The target was CutC, a bacterial protein of the PF03932 family.

Target sequence: MKNIKIEICAGSFEDAVLAEKAGASRIELNSSLFLGGLTPSLGTLKLVKKETHLEVMAMVRPRAAGFFYSSYEYKTMLEDAKLFIDNGADGLVFGFLKKDGTIDAKRCEALIKIAESRDKVFHRAIDVVPDPLKALDELISLGFTRVLTSGQEPTAYEGADLIAKMVKRAKGRIEILPGGGITEKNASKIIKLTGVDQIHFAALKRREEPSTKANPSIYYGGALYPPEDSIEVAGLDEMTKVIKSL

Starting minibinder sequence: GKERVKRVFDAYAQAYEDFAKAGEFLLQMKTLTLAHLFVLKEEKDVSIESVEKLIEMAKDILKHPKIEKYRNRVDIRIEEAEELLAEKKAAQ

Modelled complex:
Amino acid sequence: MKNIKIEICAGSFEDAVLAEKAGASRIELNSSLFLGGLTPSLGTLKLVKKETHLEVMAMVRPRAAGFFYSSYEYKTMLEDAKLFIDNGADGLVFGFLKKDGTIDAKRCEALIKIAESRDKVFHRAIDVVPDPLKALDELISLGFTRVLTSGQEPTAYEGADLIAKMVKRAKGRIEILPGGGITEKNASKIIKLTGVDQIHFAALKRREEPSTKANPSIYYGGALYPPEDSIEVAGLDEMTKVIKSL
Amino acid sequence: GKERVKRVFDAYAQAYEDFAKAGEFLLQMKTLTLAHLFVLKEEKDVSIESVEKLIEMAKDILKHPKIEKYRNRVDIRIEEAEELLAEKKAAQ
């Protein structure tokens, strides 16, 4: 049996607690998972570090959509990164692209400097760059610890061929972390196809949230989906099924 | 439950057809991706008929002149949907 490192994509303090209970040792800490994961609150980070033994990779992503940020957004990311490092984050998760979709090395270097010796994780912005193997070489030379990728496909299983090429190209100089659509049905297949020694997943379930039932015509998110009378949370059994499938 | 899952899937299937009629290949592909991911997410509640329709749409888009770059992705999706279909039929 391979010794596979488990990273849970967590959207809350509760998710982090359940991830540790399921047997994960590392989380990527976010808010707003339905938007692909945004910067978590500092309060969430402090609680997770106080009440769990997890290794915490803090997301630095101030808004949905792409990775070409305004100067105001960039300034926010710098402040959040400093606050997270000062408050016990074990690493930072970020990604900067230029307008043409290539890596913005200068902005990456700024957050790398803030992280110092902690982990520096480039997220799935790699999945939209024009030349992913060239970008991988650049991430290595910049000093990133890890890259999170679905192999430029919607799911890591669909992207397994490119992920395998990244593993071979990296030669251990950067960790390759598959993420996107990993389930108990495909986790072992992905590992076998790619040769990775770690996976990233969220195993979510819906939980009723009934407080708005008196007036269901009100929508806070401006959309009819996802429903606002339930929320997605980490599922202990669901995470355990993925872990046991290894 | 099952009624909601069917209505959401039917909306994806209708959007797929509308984009195909409009000649919008990339939106057609995006809709197929979303429908596929929805079916896998809701596998407990999705009907056999919806999974069969998903496979039909995936096989249809394989015939599209612009499909070559995306063929591997769609082949994997057909494989995953056929596995689910077999599981659901065995459980009847």

All structures and binding outcomes described here were computed by a model, and none was measured in an experiment.

Step 1 made the binder mutations V8D/E42W, which underperformed the starting design in silico. Neither Val8, in the first helix, nor Glu42, in a loop, had been in stable contact with the target. The model could not place the mutant reliably, so contacts offered no explanation. The starting design remained the baseline, the design on which each new step was built.

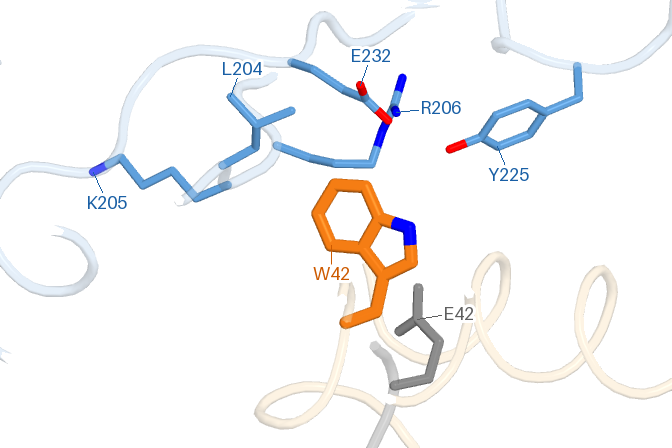
E42W is shown with the old side chain in gray, the new one in orange, and the target's Leu204, Lys205, Arg206, Tyr225 and Glu232 in blue. In every panel, a dashed line is a polar contact in that particular model; the description keeps to bonds found in a majority of the models.

Step 2, E79Q/E87I, was predicted to be deleterious. In the binder's fourth helix, Glu79 had grazed the target's Tyr157, and Glu87 had formed a salt bridge with the target's Lys185. Isoleucine cannot pair with a charge, which may have mattered, but the mutant's position on the target was too uncertain to tell.

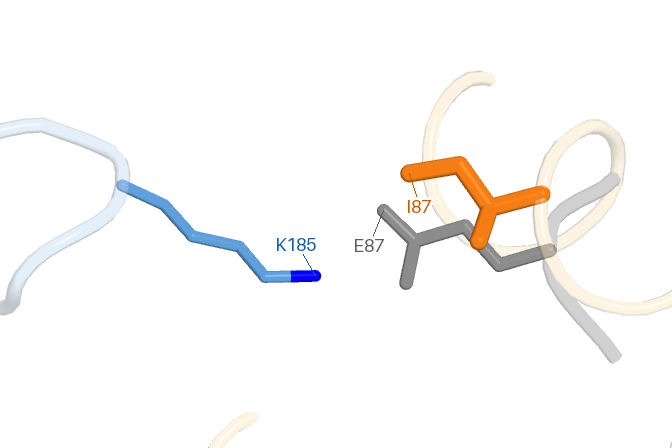
E87I is shown beside the target's Lys185.

With E42W/D45E in step 3, predicted binding was weaker. Both binder residues lay in a loop and had no lasting hold on the target. No dependable complex emerged, leaving the decline unexplained.

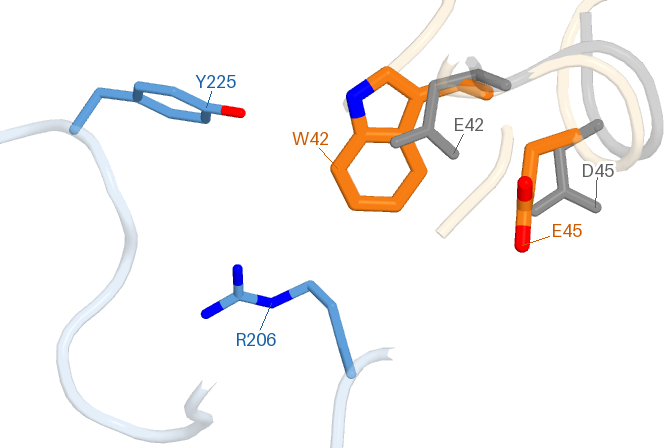
E42W and D45E are shown with the target's Arg206 and Tyr225.

T33S/E42W, in step 4, also underperformed in silico. The binder's Thr33, in the second helix, had rested against the target's Pro154, and serine offers one methyl group less for such a contact. The binding arrangement was again unresolved, and neither mutation could be singled out.

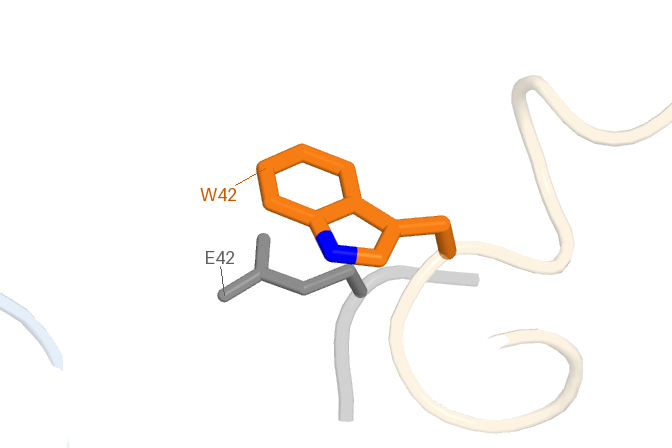
E42W is shown with no target residue near enough to be drawn.

Step 5 introduced R4Y/R77Q and outperformed the baseline in silico. In the binder's first helix, Arg4 had only brushed the target's Pro227, whereas Tyr4 lay against both Pro227 and Tyr225. An aromatic ring offers a broad face to such ring-shaped neighbors. In the fourth helix, Gln77 replaced a salt bridge to the target's Glu158 with a hydrogen bond.

Elsewhere, the binder's Phe38 and Glu42 reached the target's Tyr225, and its Glu79 paired with the target's Lys189, although its Glu80 left the target's Tyr157. The benefit could not be divided between the mutations, and both entered the baseline.

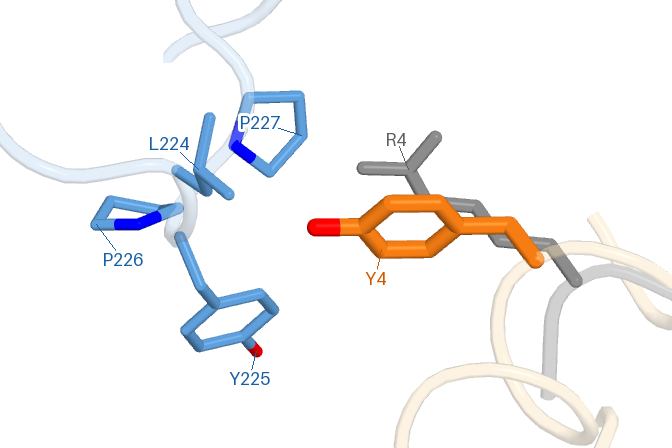
R4Y is shown with the target's Leu224, Tyr225, Pro226 and Pro227.

Step 6 returned to V8D/E42W, and this time the pair was predicted to be beneficial. The binder's Val8 had been just within reach of the target's Tyr225. Asp8 settled against that ring and formed a salt bridge with the target's Arg206. Trp42 gave up the glutamate's hydrogen bond to Tyr225 but spread across the target's Leu204, Lys205, Arg206 and Glu232. Charged side chains have nonpolar stems, which, together with a leucine, can make a good bed for a large ring.

The binder shifted as well. Its Tyr4 moved from the target's Tyr225 to Asp229, its Leu40 met the target's Thr183, and its Lys44 paired with the target's Glu238. Both mutations were kept. Since the same pair had underperformed in step 1, its value evidently depended on the presence of R4Y/R77Q.

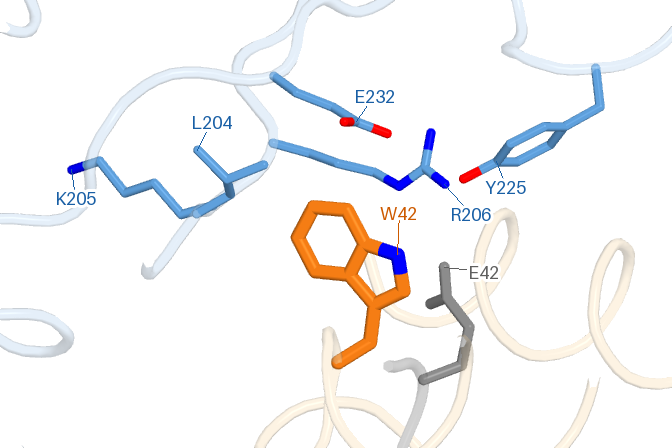
E42W is shown among the target's Leu204, Lys205, Arg206, Tyr225 and Glu232.

Step 7, E43A/D75E, gave weaker predicted binding. The binder's loop residue Glu43 had formed a salt bridge with the target's Lys185 while sitting near the like-charged Glu184. Alanine removed both interactions, and the binder's Glu83 also lost its contact with Lys185. Position 75 stayed clear of the target before and after, so the lost attraction probably outweighed any relief from repulsion.

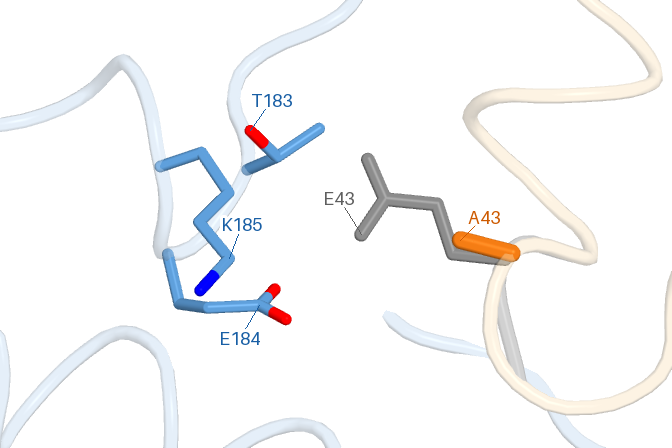
E43A is shown with the target's Thr183, Glu184 and Lys185.

In step 8, D8W/K41H/W42T underperformed in silico. Trp8 lay against the target's Leu224 and Tyr225 but could not keep the salt bridge to Arg206. His41, in the binder's second helix, reduced a salt bridge with the target's Glu232 to a hydrogen bond, and the small Thr42 kept none of the tryptophan's contacts. The binder moved, loosening contacts at its Tyr4, Leu40 and Glu83. Any of these losses could have contributed.

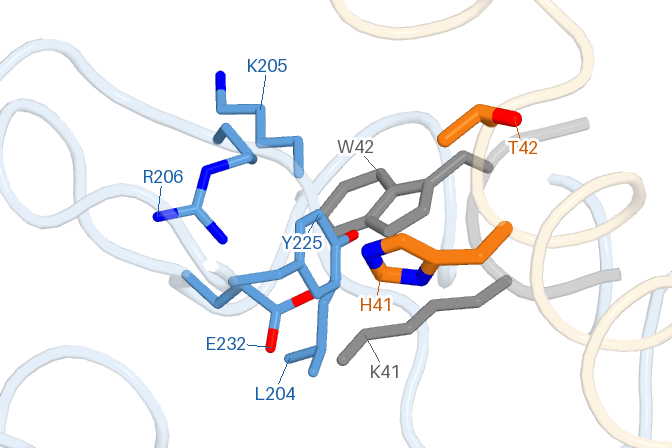
W42T and K41H are shown with the target's Leu204, Lys205, Arg206, Tyr225 and Glu232.

Y4F/E83R, in step 9, was predicted to be strongly deleterious. The binder's Tyr4 had leaned on the target's Arg206 and Asp229 and hydrogen-bonded to the latter. The binder's Glu83, in the fourth helix, had touched the target's Lys185 and paired with Lys189. Arginine would bring a positive charge to those lysines, making repulsion plausible, but the model gave no trustworthy complex in which to check it.

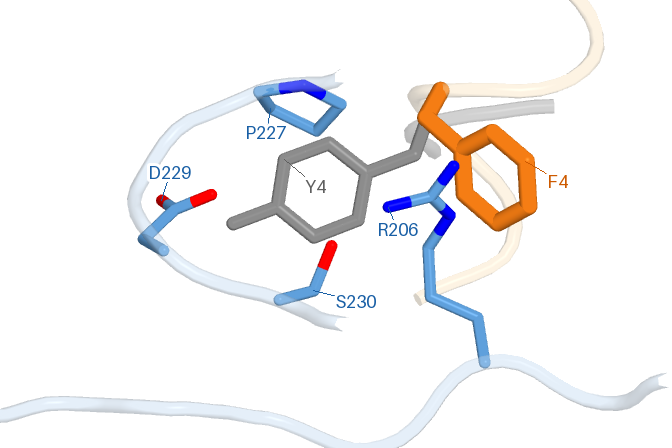
Y4F is shown with the target's Arg206, Pro227, Asp229 and Ser230.

Predicted binding was also much weaker with Y4F/E80R in step 10. In the baseline, the binder's Glu80 lay against the target's Tyr157 and hydrogen-bonded to Asn186, a role that the longer, positive arginine might fill poorly. The mutant could not be placed with certainty. Y4F was common to this step and the previous one, but each also reversed a charge, so the missing hydroxyl could not be held responsible.

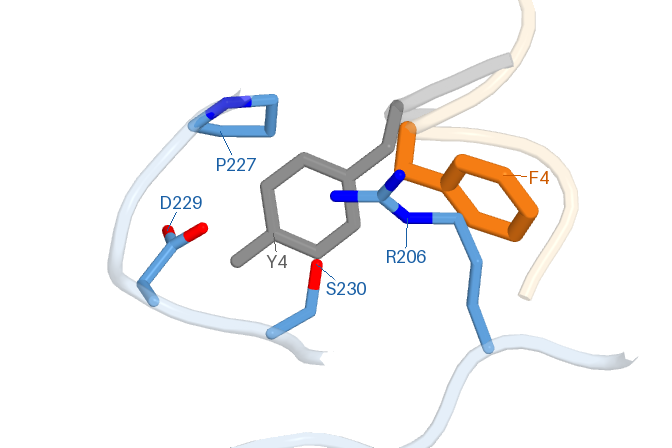
Y4F is shown near the target's Arg206, Pro227, Asp229 and Ser230.

Step 11 combined Y4K/F38Q/E80Q and underperformed by a wide margin in silico. Lys4 formed a salt bridge with the target's Asp229 but no longer rested on Arg206. Gln38, in the binder's second helix, lost the phenylalanine's faint contacts with the target's Arg206 and Tyr225. Gln80 stayed against the target's Tyr157 without the hydrogen bond to Asn186. The binder's Glu79 also let go of Tyr157, and its Leu40 left the target's Thr183. A new salt bridge apparently could not offset these scattered losses.

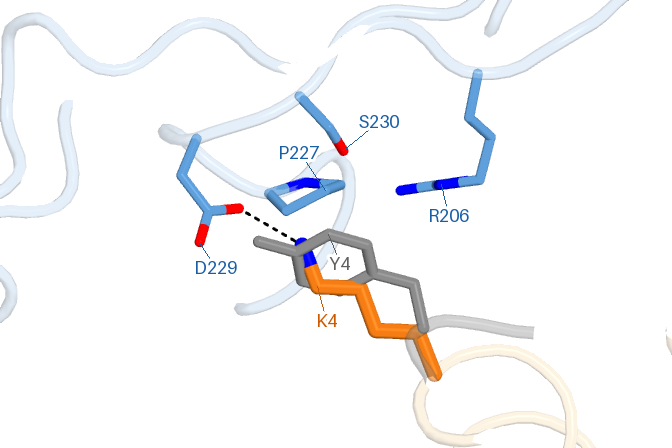
Y4K is shown with the target's Arg206, Pro227, Asp229 and Ser230.

For D8P/E87Q in step 12, predicted binding fell sharply. Pro8 lost the aspartate's contacts with the target's Arg206 and Tyr225, and proline, lacking a backbone amide hydrogen, may also have disturbed the first helix. Gln87 removed a like-charge pairing with the target's Glu184 but held Lys185 by a hydrogen bond instead of a salt bridge. The binder shifted, and its Trp42 slipped off the target's Leu204.

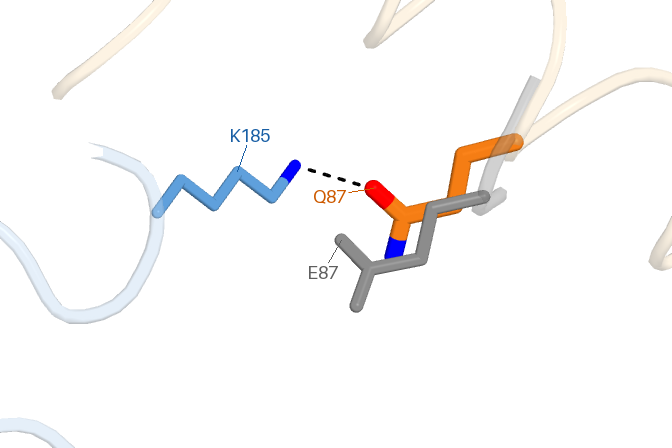
E87Q is shown beside the target's Lys185.

Step 13, W42N/I76Y, was predicted to be highly deleterious. Asn42 made no lasting contact with the target strands that tryptophan had covered. In the fourth helix, Tyr76 touched the target's Tyr157 and Glu158, just as isoleucine had, while the binder's Tyr4, Asp8 and Leu40 all lost contacts. Together with step 8, this suggested that a small polar residue could not stand in for Trp42, though neither step tested that alone.

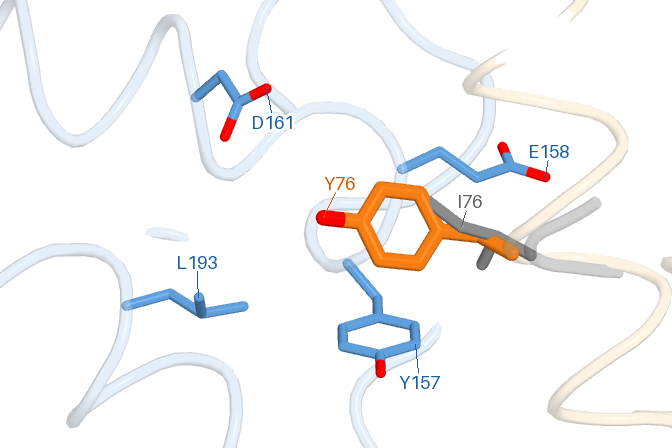
I76Y is shown with the target's Tyr157, Glu158, Asp161 and Leu193.

L40V/I76F/E83R, in step 14, greatly underperformed in silico, and no reliable complex was obtained. The shorter Val40 might not have reached the target's Thr183, Phe76 might have crowded the target's Tyr157 and Glu158, and Arg83 might again have been repelled by the target's lysines. These possibilities could not be separated.

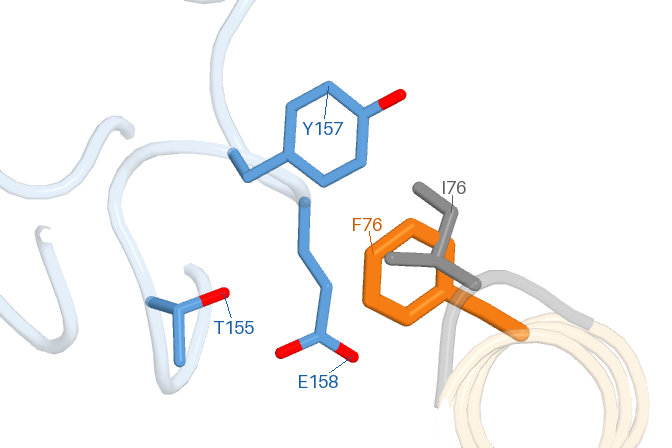
I76F is shown with the target's Thr155, Tyr157 and Glu158.

Step 15 made K41R/E80S, with much weaker predicted binding. Arg41 preserved the salt bridge to the target's Glu232. The short Ser80, however, only skimmed the target's Tyr157 and lost the hydrogen bond to Asn186. The binder's Glu79 lost its hydrogen bond to Tyr157, its Leu40 left the target's Thr183, and its Lys44 switched from the target's Glu238 to Glu184. Position 80 seemed the likelier cause, since the arginine and glutamine there had also accompanied large declines.

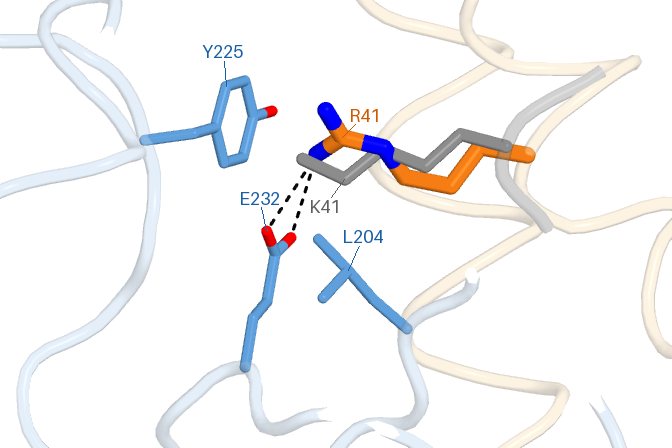
K41R is shown with the target's Leu204, Tyr225 and Glu232.

In step 16, K44R/R73S was predicted to be severely deleterious. In the binder's loop, Arg44 kept the salt bridge to the target's Glu238 and added one to Glu184, while remaining near the positive Lys241. In the fourth helix, Arg73 had paired with the target's Glu153 and stretched along Pro154 and Glu158, but serine scarcely reached the glutamates. Losing a long, positive side chain from this acidic patch probably cost more than Arg44 added.

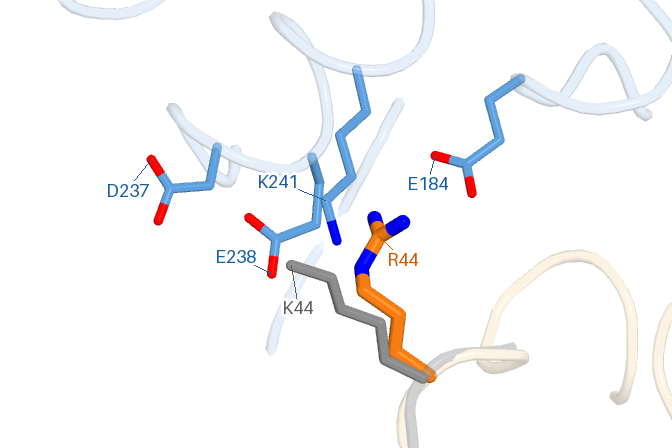
K44R is shown with the target's Glu184, Asp237, Glu238 and Lys241.

Step 17, Y4I/T33S/F38L, outperformed the baseline by a wide margin in silico. Ile4 stayed against the target's Arg206 but gave up Asp229, showing that the tyrosine's hydrogen bond was dispensable in this combination. Ser33 kept the contact with the target's Pro154, and Leu38 made no stable contact. The binder's Leu37 newly met the target's Thr155, while its Lys44 lost the salt bridge to the target's Glu238. Smaller side chains may have let the second helix sit better, but the contacts did not account for so large a gain. All three mutations were kept.

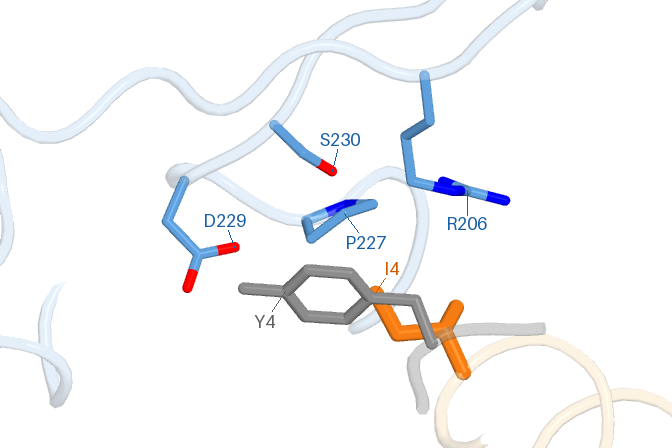
Y4I is shown with the target's Arg206, Pro227, Asp229 and Ser230.

This design was the best overall. It carried R4I/V8D/T33S/F38L/E42W/R77Q relative to the start, with far stronger predicted binding and a confidently modelled interface.

Final minibinder sequence: GKEIVKRDFDAYAQAYEDFAKAGEFLLQMKTLSLAHLLVLKWEKDVSIESVEKLIEMAKDILKHPKIEKYRNRVDIQIEEAEELLAEKKAAQ

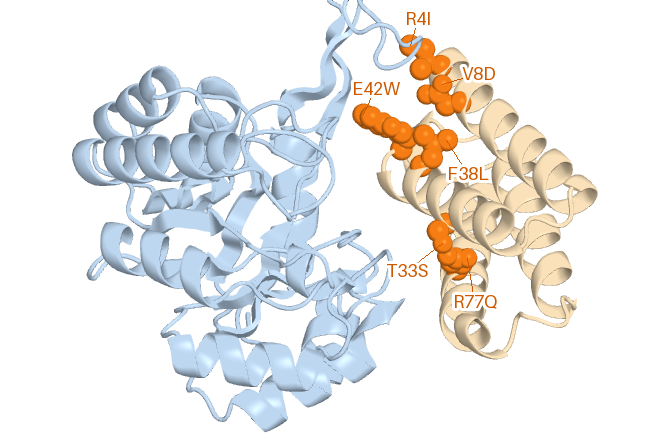
The whole final complex is shown with the target in pale blue, the binder in pale orange, and side chains that differ from the start as orange spheres.

Because mutations always came in groups, the lessons for single positions remained inferences. At the target's strands, the predictions favored a large aromatic residue at binder position 42, covering Leu204, Lys205, Arg206 and Glu232, once the changes at positions 4 and 77 were in place. Around it, they favored binder Ile4 against the target's Arg206, binder Asp8 against the target's Tyr225, and a positive residue at position 41 for the target's Glu232. Along the second helix, the binder's Ser33, Leu37 and Leu40 fitted against the target's Pro154, Thr155 and Thr183, respectively.

Elsewhere, the predictions favored matching the target's charges. The binder's Arg73 suited the target's acidic patch at Glu153 and Glu158, with Ile76 and Gln77 providing nonpolar contact and a hydrogen bond alongside. Binder glutamates at 43, 79, 83 and 87 served the target's Lys185 and Lys189, while the binder's Glu80 engaged the target's Tyr157 and Asn186. The changes to avoid, as predicted in these combinations, were neutralizing or reversing those glutamates, shrinking binder Trp42 or Arg73, placing an aromatic ring at position 76, and putting proline at position 8.